The target was cytochrome c from Pseudomonadota.

Target sequence: MKDLIALAATLASCAQAIAAEEAMDGAALYQQNCASCHGTELQGQPNWRSPGPDGRLPAPPHDATGHTWHHGDDILFRNTRDGTAAVVGGGYESNMPGFGDSLRDAEIRAILDYIKSTWPERERAYQRERTRQE

Starting binder sequence: MDEIDRNLVRLEGLIKELKDADPKAAAEQKKKLKIYRKMKKKGPDTPEKERRLKQMVQTSAAQIMQI

Here is the predicted structure of the unmutated complex.
């Protein structure tokens, strides 16, 4: 009985550590690859709604104050993988690069899952419906 | 259909999606869309005016998308 209880406690601890590590992976990947432009608190750059001096839009927030939650998973993924210039097309210039050459698809999804995890339920539910409609 | 026309159709779709999330911002972009359509109908009569109209349409689309 004591040995079964100790074994169960050990297994539960490992499961919790694995789940915490996976959550930290997306958060860590965001900090390493995204936060320099989008902010460590997902707040974006000042005056993000308007083109800067170079005529390009600054990095927007990824929190509920921005537009990220307006879009379904496919467009969020393609924007991160290919960069905004590729998604908009037609010679559009953007400071948001594609990450497909440096991040695996699963890592891009982990980053996006982390961003979504920060949203209130209303925005999360809206984004889920946008994804279903894709 | 030329590239500007395709971009105007895309912009209209983005505005309809934005209306669900932010009706005030969508109304502002709809006013811009009306202006762009008038400019297209009048016909940009120089390559410079055509480039400018294309850029204006793309910037509005990017402002809505801002992922």
């Amino acid at each position: 009985m004591k040995d079964l209880i100790a074994l169960a406690a050990t297994l539960a601890s490992c499961a919790q550590a694995i789940a915490a590590e996976e959550a930290m992976d997306g958060a860590a990947l965001y900090q390493q690859n995204c936060a320099s432009c989008h902010g460590t608190e997902l707040q974006g750059q000042p005056n993000w709604r308007s083109p800067g001096p170079d005529g390009r839009l600054p990095a927007p927030p990824h929190d509920a104050t921005g537009h990220t939650w307006h879009h379904g998973d496919d467009i969020l993924f393609r924007n991160t993988r290919d960069g905004t210039a590729a998604v908009v097309g037609g010679g559009y210039e953007s400071n948001m690069p594609g990450f497909g050459d440096s991040l695996r698809d699963a890592e891009i999804r982990a980053i996006l899952d982390y961003i979504k995890s920060t949203w209130p339920e209303r925005e999360r539910a809206y984004q889920r419906e946008r994804t279903r409609q894709e | 259909m030329d590239e500007i026309d395709r971009n105007l159709v895309r912009l209209e779709g983005l505005i309809k999606e934005l209306k669900d999330a932010d009706p005030k911002a969508a109304a502002e972009q709809k006013k811009k869309l009306k202006i762009y359509r008038k400019m297209k109908k009048k016909g940009p009569d120089t390559p410079e005016k055509e480039r400018r109209l294309k850029q204006m349409v793309q910037t509005s689309a990017a402002q809505i998308m801002q992922i």

All structures and effects on binding described here were predicted by a model, not measured in a laboratory.

## Mutant 1: I64N and I67K

Binder I64, in helix 3, hydrogen-bonded through its backbone to target H67, while the terminal I67 lay against target H71, I75, L76 and N79. Introduced together, I64N and I67K were a predicted setback for binding. The mutant could not be placed reliably, leaving no contacts to interpret. Lysine may have suited the partly hydrophobic patch poorly, but neither substitution was isolated. The starting design remained the incumbent.

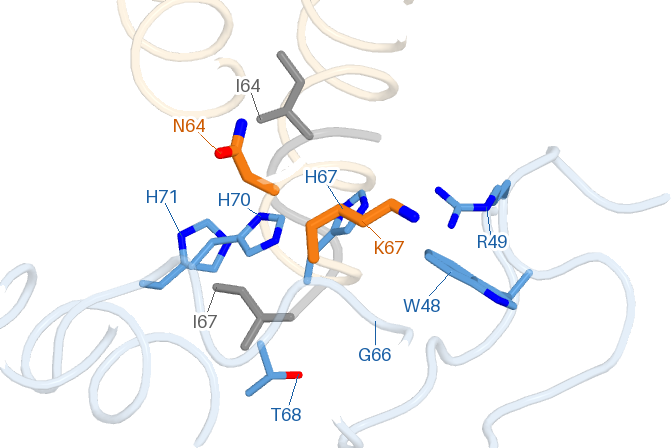
I64N and I67K overlaid on the earlier pose near target H67, T68 and H71, with old side chains gray, new ones orange and target residues blue. In every panel, a dashed line is a polar contact in that particular model; a bond that most other predictions lack is treated as absent in the text.

## Mutant 2: M65L

Binder M65, in helix 3, rested on target H71 and I75. Variant M65L showed a large gain in computed affinity and became the incumbent. Leucine kept a backbone hydrogen bond to target H71 but gave up both packing contacts, while binder Q58 and Q66 gained packing against target V88 and H67, respectively. The less flexible leucine may have helped seat the helix end, though the contacts did not clearly explain so large a gain.

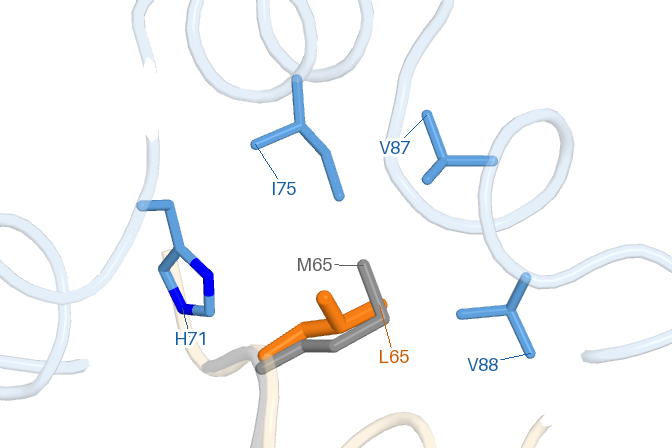
M65L beside target H71, I75, V87 and V88.

## Mutant 3: R10V and I67V

Binder R10, in helix 1, hydrogen-bonded to the backbone of target V87, and binder I67 touched target H71, L76 and N79. With R10V and I67V, predicted binding weakened. V10 made no lasting contact, and V67 exchanged target H71 for T68. Either the lost hydrogen bond or the smaller terminal side chain could have been responsible.

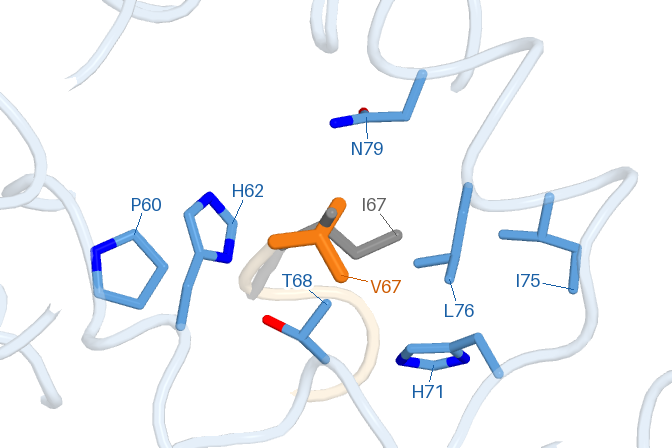
I67V among target T68, H71, L76 and N79.

## Mutant 4: A21T and A62F

Binder A21, in helix 1, nestled against target W69, H70 and Y126, and binder A62, in helix 3, against target Y92. In the A21T and A62F variant, the modelled interaction was greatly weakened. T21 added a hydrogen bond to target H70, and F62 reached target L57, T84 and V88, but binder R10, K54 and Q58 lost contacts along target V87 to G90. The added bulk probably disturbed the surrounding fit.

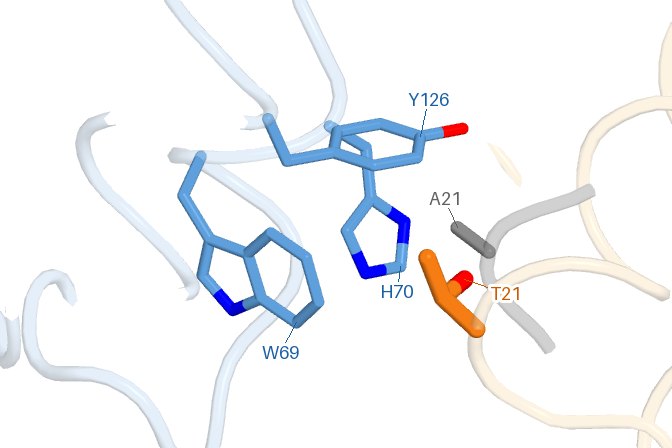
A21T against target W69, H70 and Y126.

## Mutant 5: E17V and A21K

Binder E17 formed a salt bridge with target R130, one helical turn from where A21 met the target's aromatic cluster. According to the model, E17V with A21K likely diminished binding sharply. V17 lost the bridge, and K21, though still on the rings, brought its positive charge near target R122. Both electrostatic changes plausibly contributed.

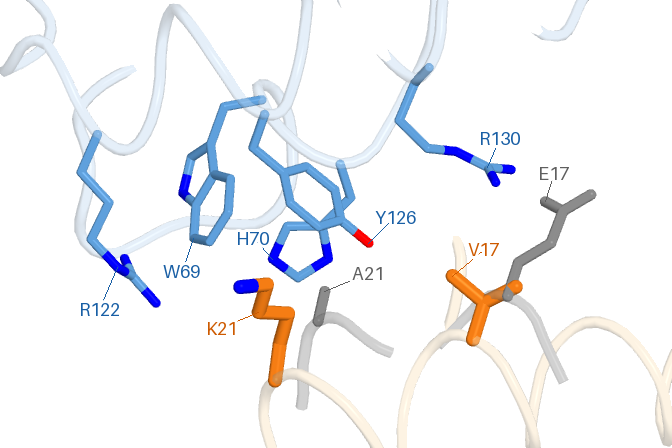
E17V and A21K near target W69, H70, R122, Y126 and R130.

## Mutant 6: D20T and I67E

Binder D20, in helix 1, leaned on target Y126, and binder I67 on target H71, L76 and N79. Introducing D20T and I67E was a major setback for predicted binding. No trustworthy pose emerged. As with the earlier lysine, a charge at position 67 may have been costly beside the target's leucine, although D20T could not be cleared of blame.

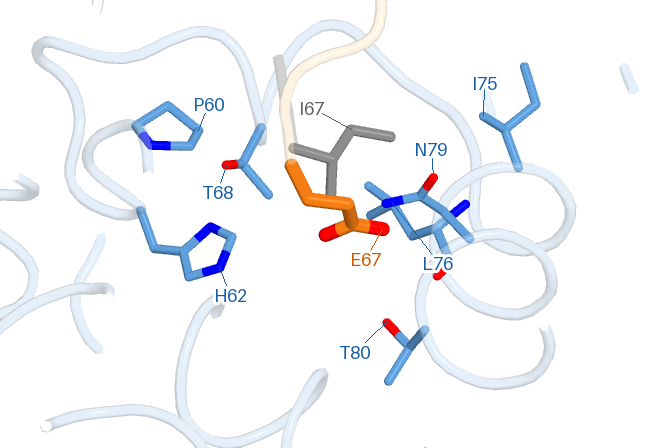
I67E with target H62, T68, I75, L76 and N79.

## Mutant 7: L18V

Binder L18, in helix 1, only grazed target H70. Variant L18V showed essentially no change in computed affinity and was not kept. Valine settled against that histidine, and two hydrogen bonds appeared elsewhere, while binder K54 lost its packing on target G90. This peripheral position seemed to accept either aliphatic residue.

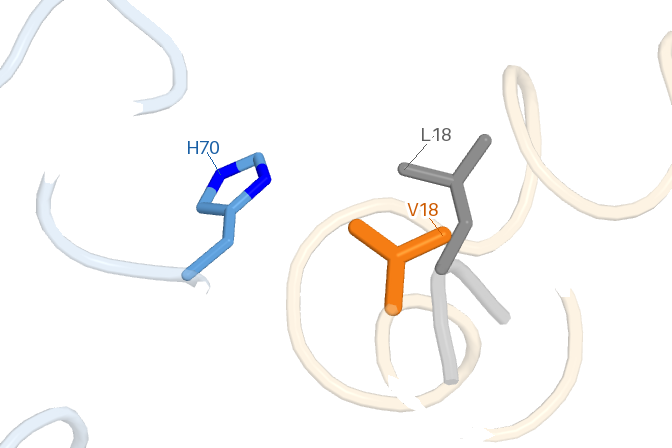
L18V next to target H70.

## Mutant 8: A21Q

The methyl group of binder A21 sat among target W69, H70 and Y126. With A21Q alone, predicted binding weakened. Glutamine retained the first two contacts, but both it and binder D20 lost their packing on target Y126. The longer, polar side chain probably kept helix 1 from lying close to the tyrosine.

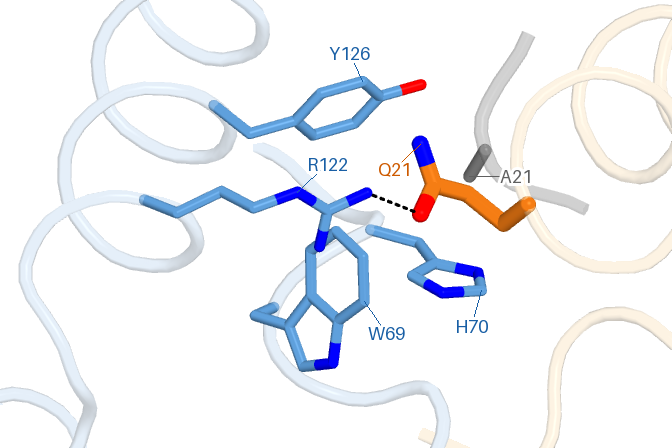
A21Q among target W69, H70, R122 and Y126.

## Mutant 9: R10Y and Q66S

Binder R10 bonded to the backbone of target V87. Binder Q66, in the tail after helix 3, bonded to the backbone of target W48 and lay against W48, L57, P60 and H67. In the R10Y and Q66S variant, the modelled interaction was weakened. Y10 merely brushed target V87, and S66 kept only target P60 and H67. Both positions lost a hydrogen bond, so either could have mattered.

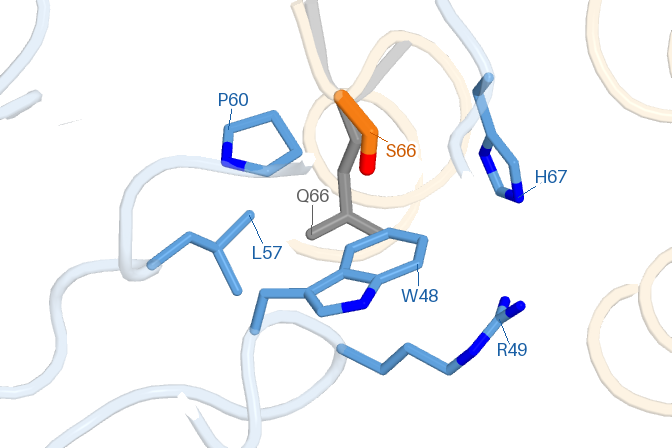
Q66S near target W48, L57, P60 and H67.

## Mutant 10: Q66S

Here Q66S came alone, shortening the binder glutamine that spanned target W48, L57, P60 and H67. The model indicated that it likely diminished binding. Serine still touched three of those residues, but lost target L57 and the hydrogen bond to W48, probably for lack of reach. This substitution therefore carried a penalty even without R10Y.

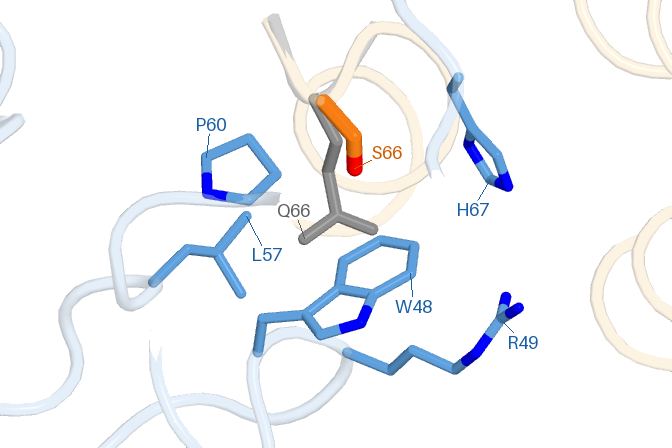
Q66S with target W48, R49, L57, P60 and H67.

## Mutant 11: A62L

Binder A62 touched only target Y92. Introduced into the incumbent, A62L was a severe setback for predicted binding. Leucine added target V88, but binder K54, Q58 and Q66 lost packing on target G90, V88 and H67, respectively. The first two losses also accompanied A62F, suggesting that a large residue here wedged its neighbors away from the target.

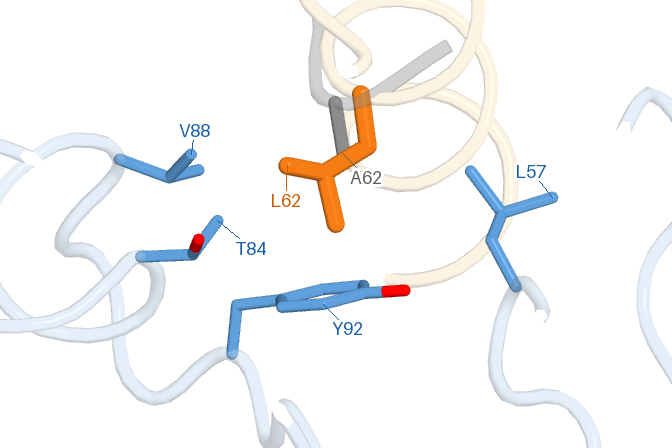
A62L facing target L57, T84, V88 and Y92.

## Mutant 12: D20G and Q58L

Binder D20 rested on target Y126, while binder Q58, in helix 3, touched target V88 and hydrogen-bonded to the backbone of V88 and G89. The variant carrying D20G and Q58L showed a large gain in computed affinity, and both joined M65L in the incumbent. G20 scarcely reached the tyrosine, but binder A21 gained a backbone hydrogen bond to it. L58 spread over target V88, G90 and Y92. Nonpolar coverage of that loop may have outweighed exposed hydrogen bonds, and glycine may have let helix 1 approach more closely, but their shares were not separated.

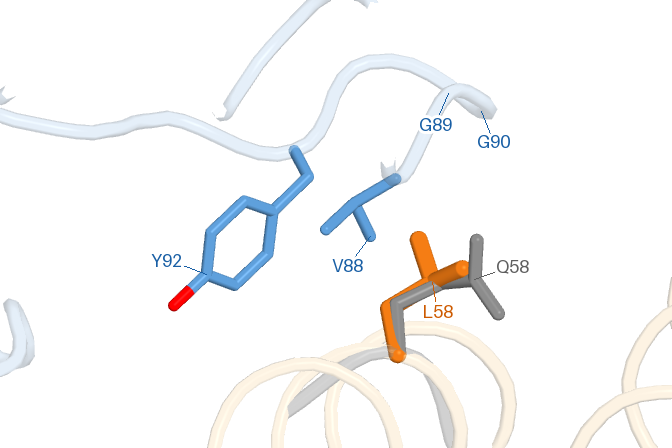
Q58L along target V88, G89, G90 and Y92.

## Mutant 13: A21Y

Binder A21 now combined packing on target W69, H70 and Y126 with its backbone bond to Y126. With A21Y, predicted binding weakened sharply. Tyrosine touched and hydrogen-bonded to target H70 but lost the other two rings. The cluster apparently had no room for another aromatic group.

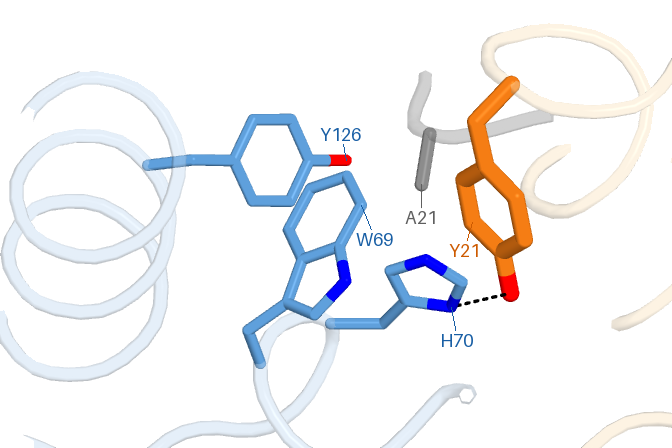
A21Y beside target W69, H70 and Y126.

## Mutant 14: K31R and Q66R

Binder K31, in helix 2, had no stable contact with the target, whereas Q66 engaged target W48, L57, P60 and H67. In the K31R and Q66R variant, the modelled interaction was greatly weakened. R31 remained unengaged. R66 bonded to the backbone of target W48 and R49 but left L57 and H67. Q66R seemed the likelier cause, perhaps because it placed a long, positive side chain against a target arginine.

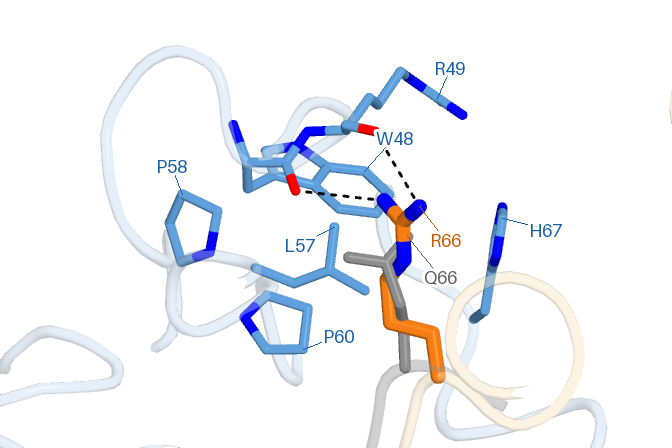
Q66R near target W48, R49, L57, P60 and H67.

## Mutant 15: A62F and I64S

Binder A62 met target Y92, and the backbone of binder I64 bonded to target H67 and H71. By the model's account, A62F with I64S likely diminished binding by a wide margin. The binder shifted, leaving F62 on target V88 and S64 hardly touching target H71. Binder R10 lost its hydrogen bonds, and E17 its packing on target R130. Crowding at position 62 would agree with A62L, although serine might also have destabilized the helix.

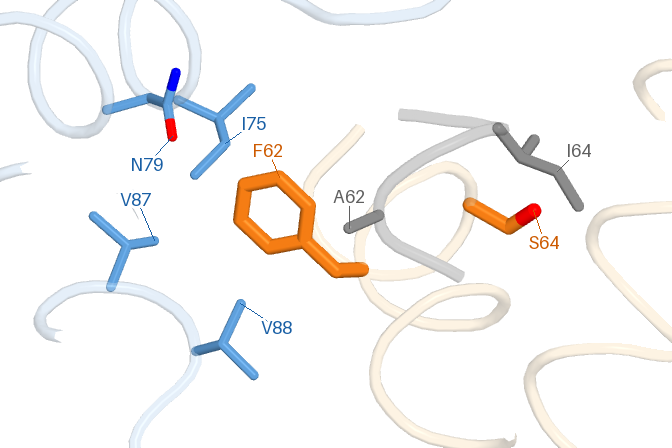
A62F and I64S near target I75, N79, V87 and V88, with the old binder overlaid on the new pose.

## Mutant 16: R10K and I64Y

Binder R10 bonded to the backbone of target V87 and V88, and binder I64 used its own backbone to bond to target H67 and H71. Together, R10K and I64Y were a roughly neutral change for predicted binding and were not kept. K10 held no persistent contact, while Y64 lost target H67 but kept the bond to H71 and packed against it. Either the arginine's contacts mattered little or the tyrosine compensated for them.

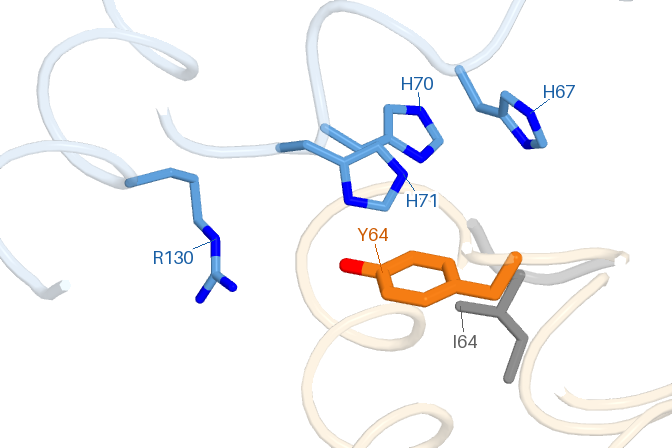
I64Y beside target H67, H70 and H71.

## Mutant 17: A21V and E50R

Binder A21 occupied the target's aromatic cluster, while E50, in helix 3, had no regular partner on the target. The variant carrying A21V and E50R showed a loss in computed affinity. R50 found no partner either. V21 touched all three rings but lost the backbone bond to target Y126, suggesting that even a small branched residue hindered close approach.

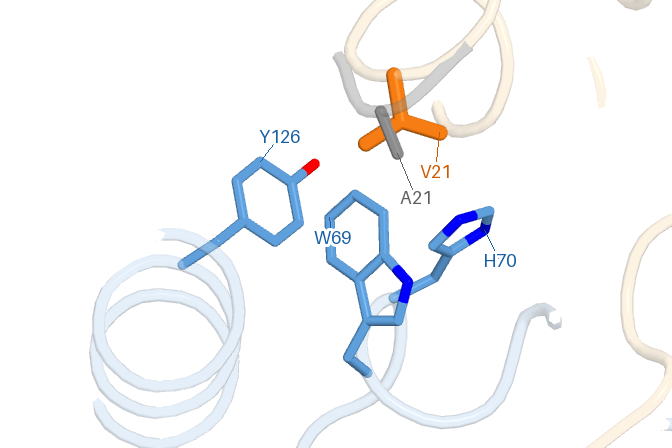
A21V against target W69, H70 and Y126.

## Mutant 18: A61I and Q66E

Binder A61, in helix 3, made no consistent contact, and Q66 still engaged target W48, L57, P60 and H67. With A61I and Q66E, predicted binding improved, and both entered the incumbent. I61 reached target V88. E66 kept target L57, packed against T84 and M96, hydrogen-bonded to S94, and bonded through its backbone to H67. The gain could have come from added hydrophobic contact, the glutamate's new partners, or both.

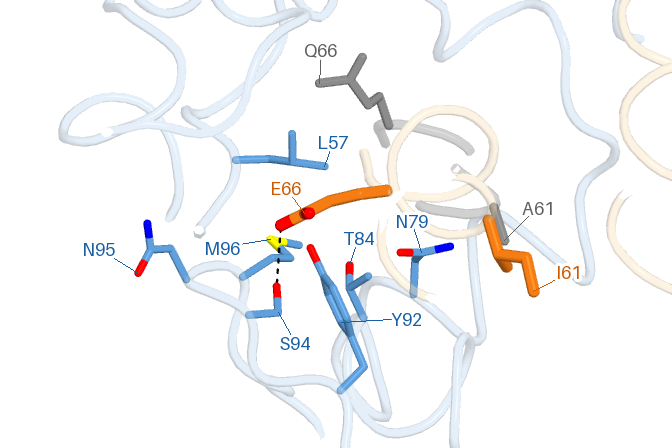
A61I and Q66E with target L57, T84, Y92, S94 and M96.

## Mutant 19: A21L and G43K

Binder A21 still lay against target W69, H70 and Y126, while G43, in a binder loop, made no lasting contact. In the A21L and G43K variant, the modelled interaction was weakened. K43 stayed unengaged. L21 retained the rings but lost the backbone bond to target Y126, and binder I61 came off target V88. Excess size at position 21 was again the likeliest explanation.

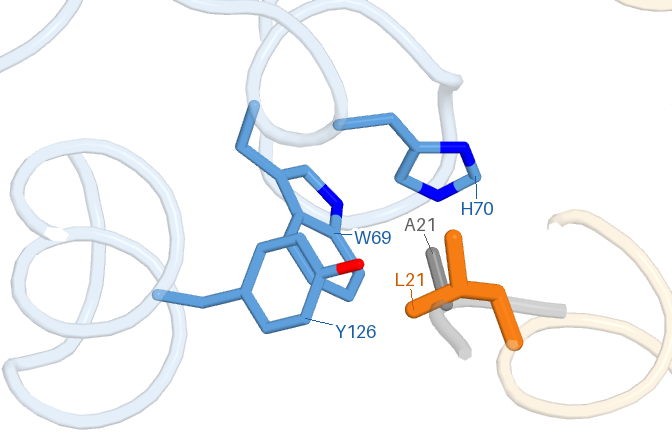
A21L among target W69, H70 and Y126.

## What the predictions favored

The best design was mutant 18, which carried D20G, Q58L, A61I, M65L and Q66E and was predicted to bind far better than the start.

Final binder sequence: MDEIDRNLVRLEGLIKELKGADPKAAAEQKKKLKIYRKMKKKGPDTPEKERRLKQMVLTSIAQILEI

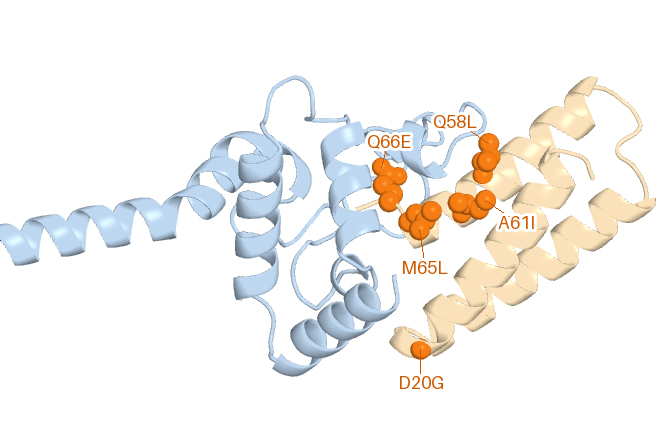
The final complex, with the target pale blue, the binder pale orange and side chains that differ from the start shown as orange spheres.

The predictions favored alanine at two closely fitted binder positions: 21, against target W69, H70 and Y126, and 62, against target Y92. Every mutant with a larger residue at either fared worse, even when it added contacts. Aliphatic bulk was better placed at binder 58 and 61, around target V88, although both substitutions arrived with a partner. Leucine in place of methionine at 65 was the only gain traced to a single substitution.

In the binder's tail, the preferred design had glutamate at 66, reaching target S94, and isoleucine at 67, against target H62, T68, L76 and N79. Glutamine also served at 66, suggesting a need for a polar side chain of medium length. In helix 1, that design had glycine at 20 and kept E17 paired with target R130, while binder D22, just beyond, paired with target R49.

Above all, the predictions argued against enlarging binder 21 or 62, and against shortening 66 to serine. On the weaker evidence of paired substitutions, they also disfavored arginine at 66, a charged or smaller residue at 67, and removal of the acid at 17.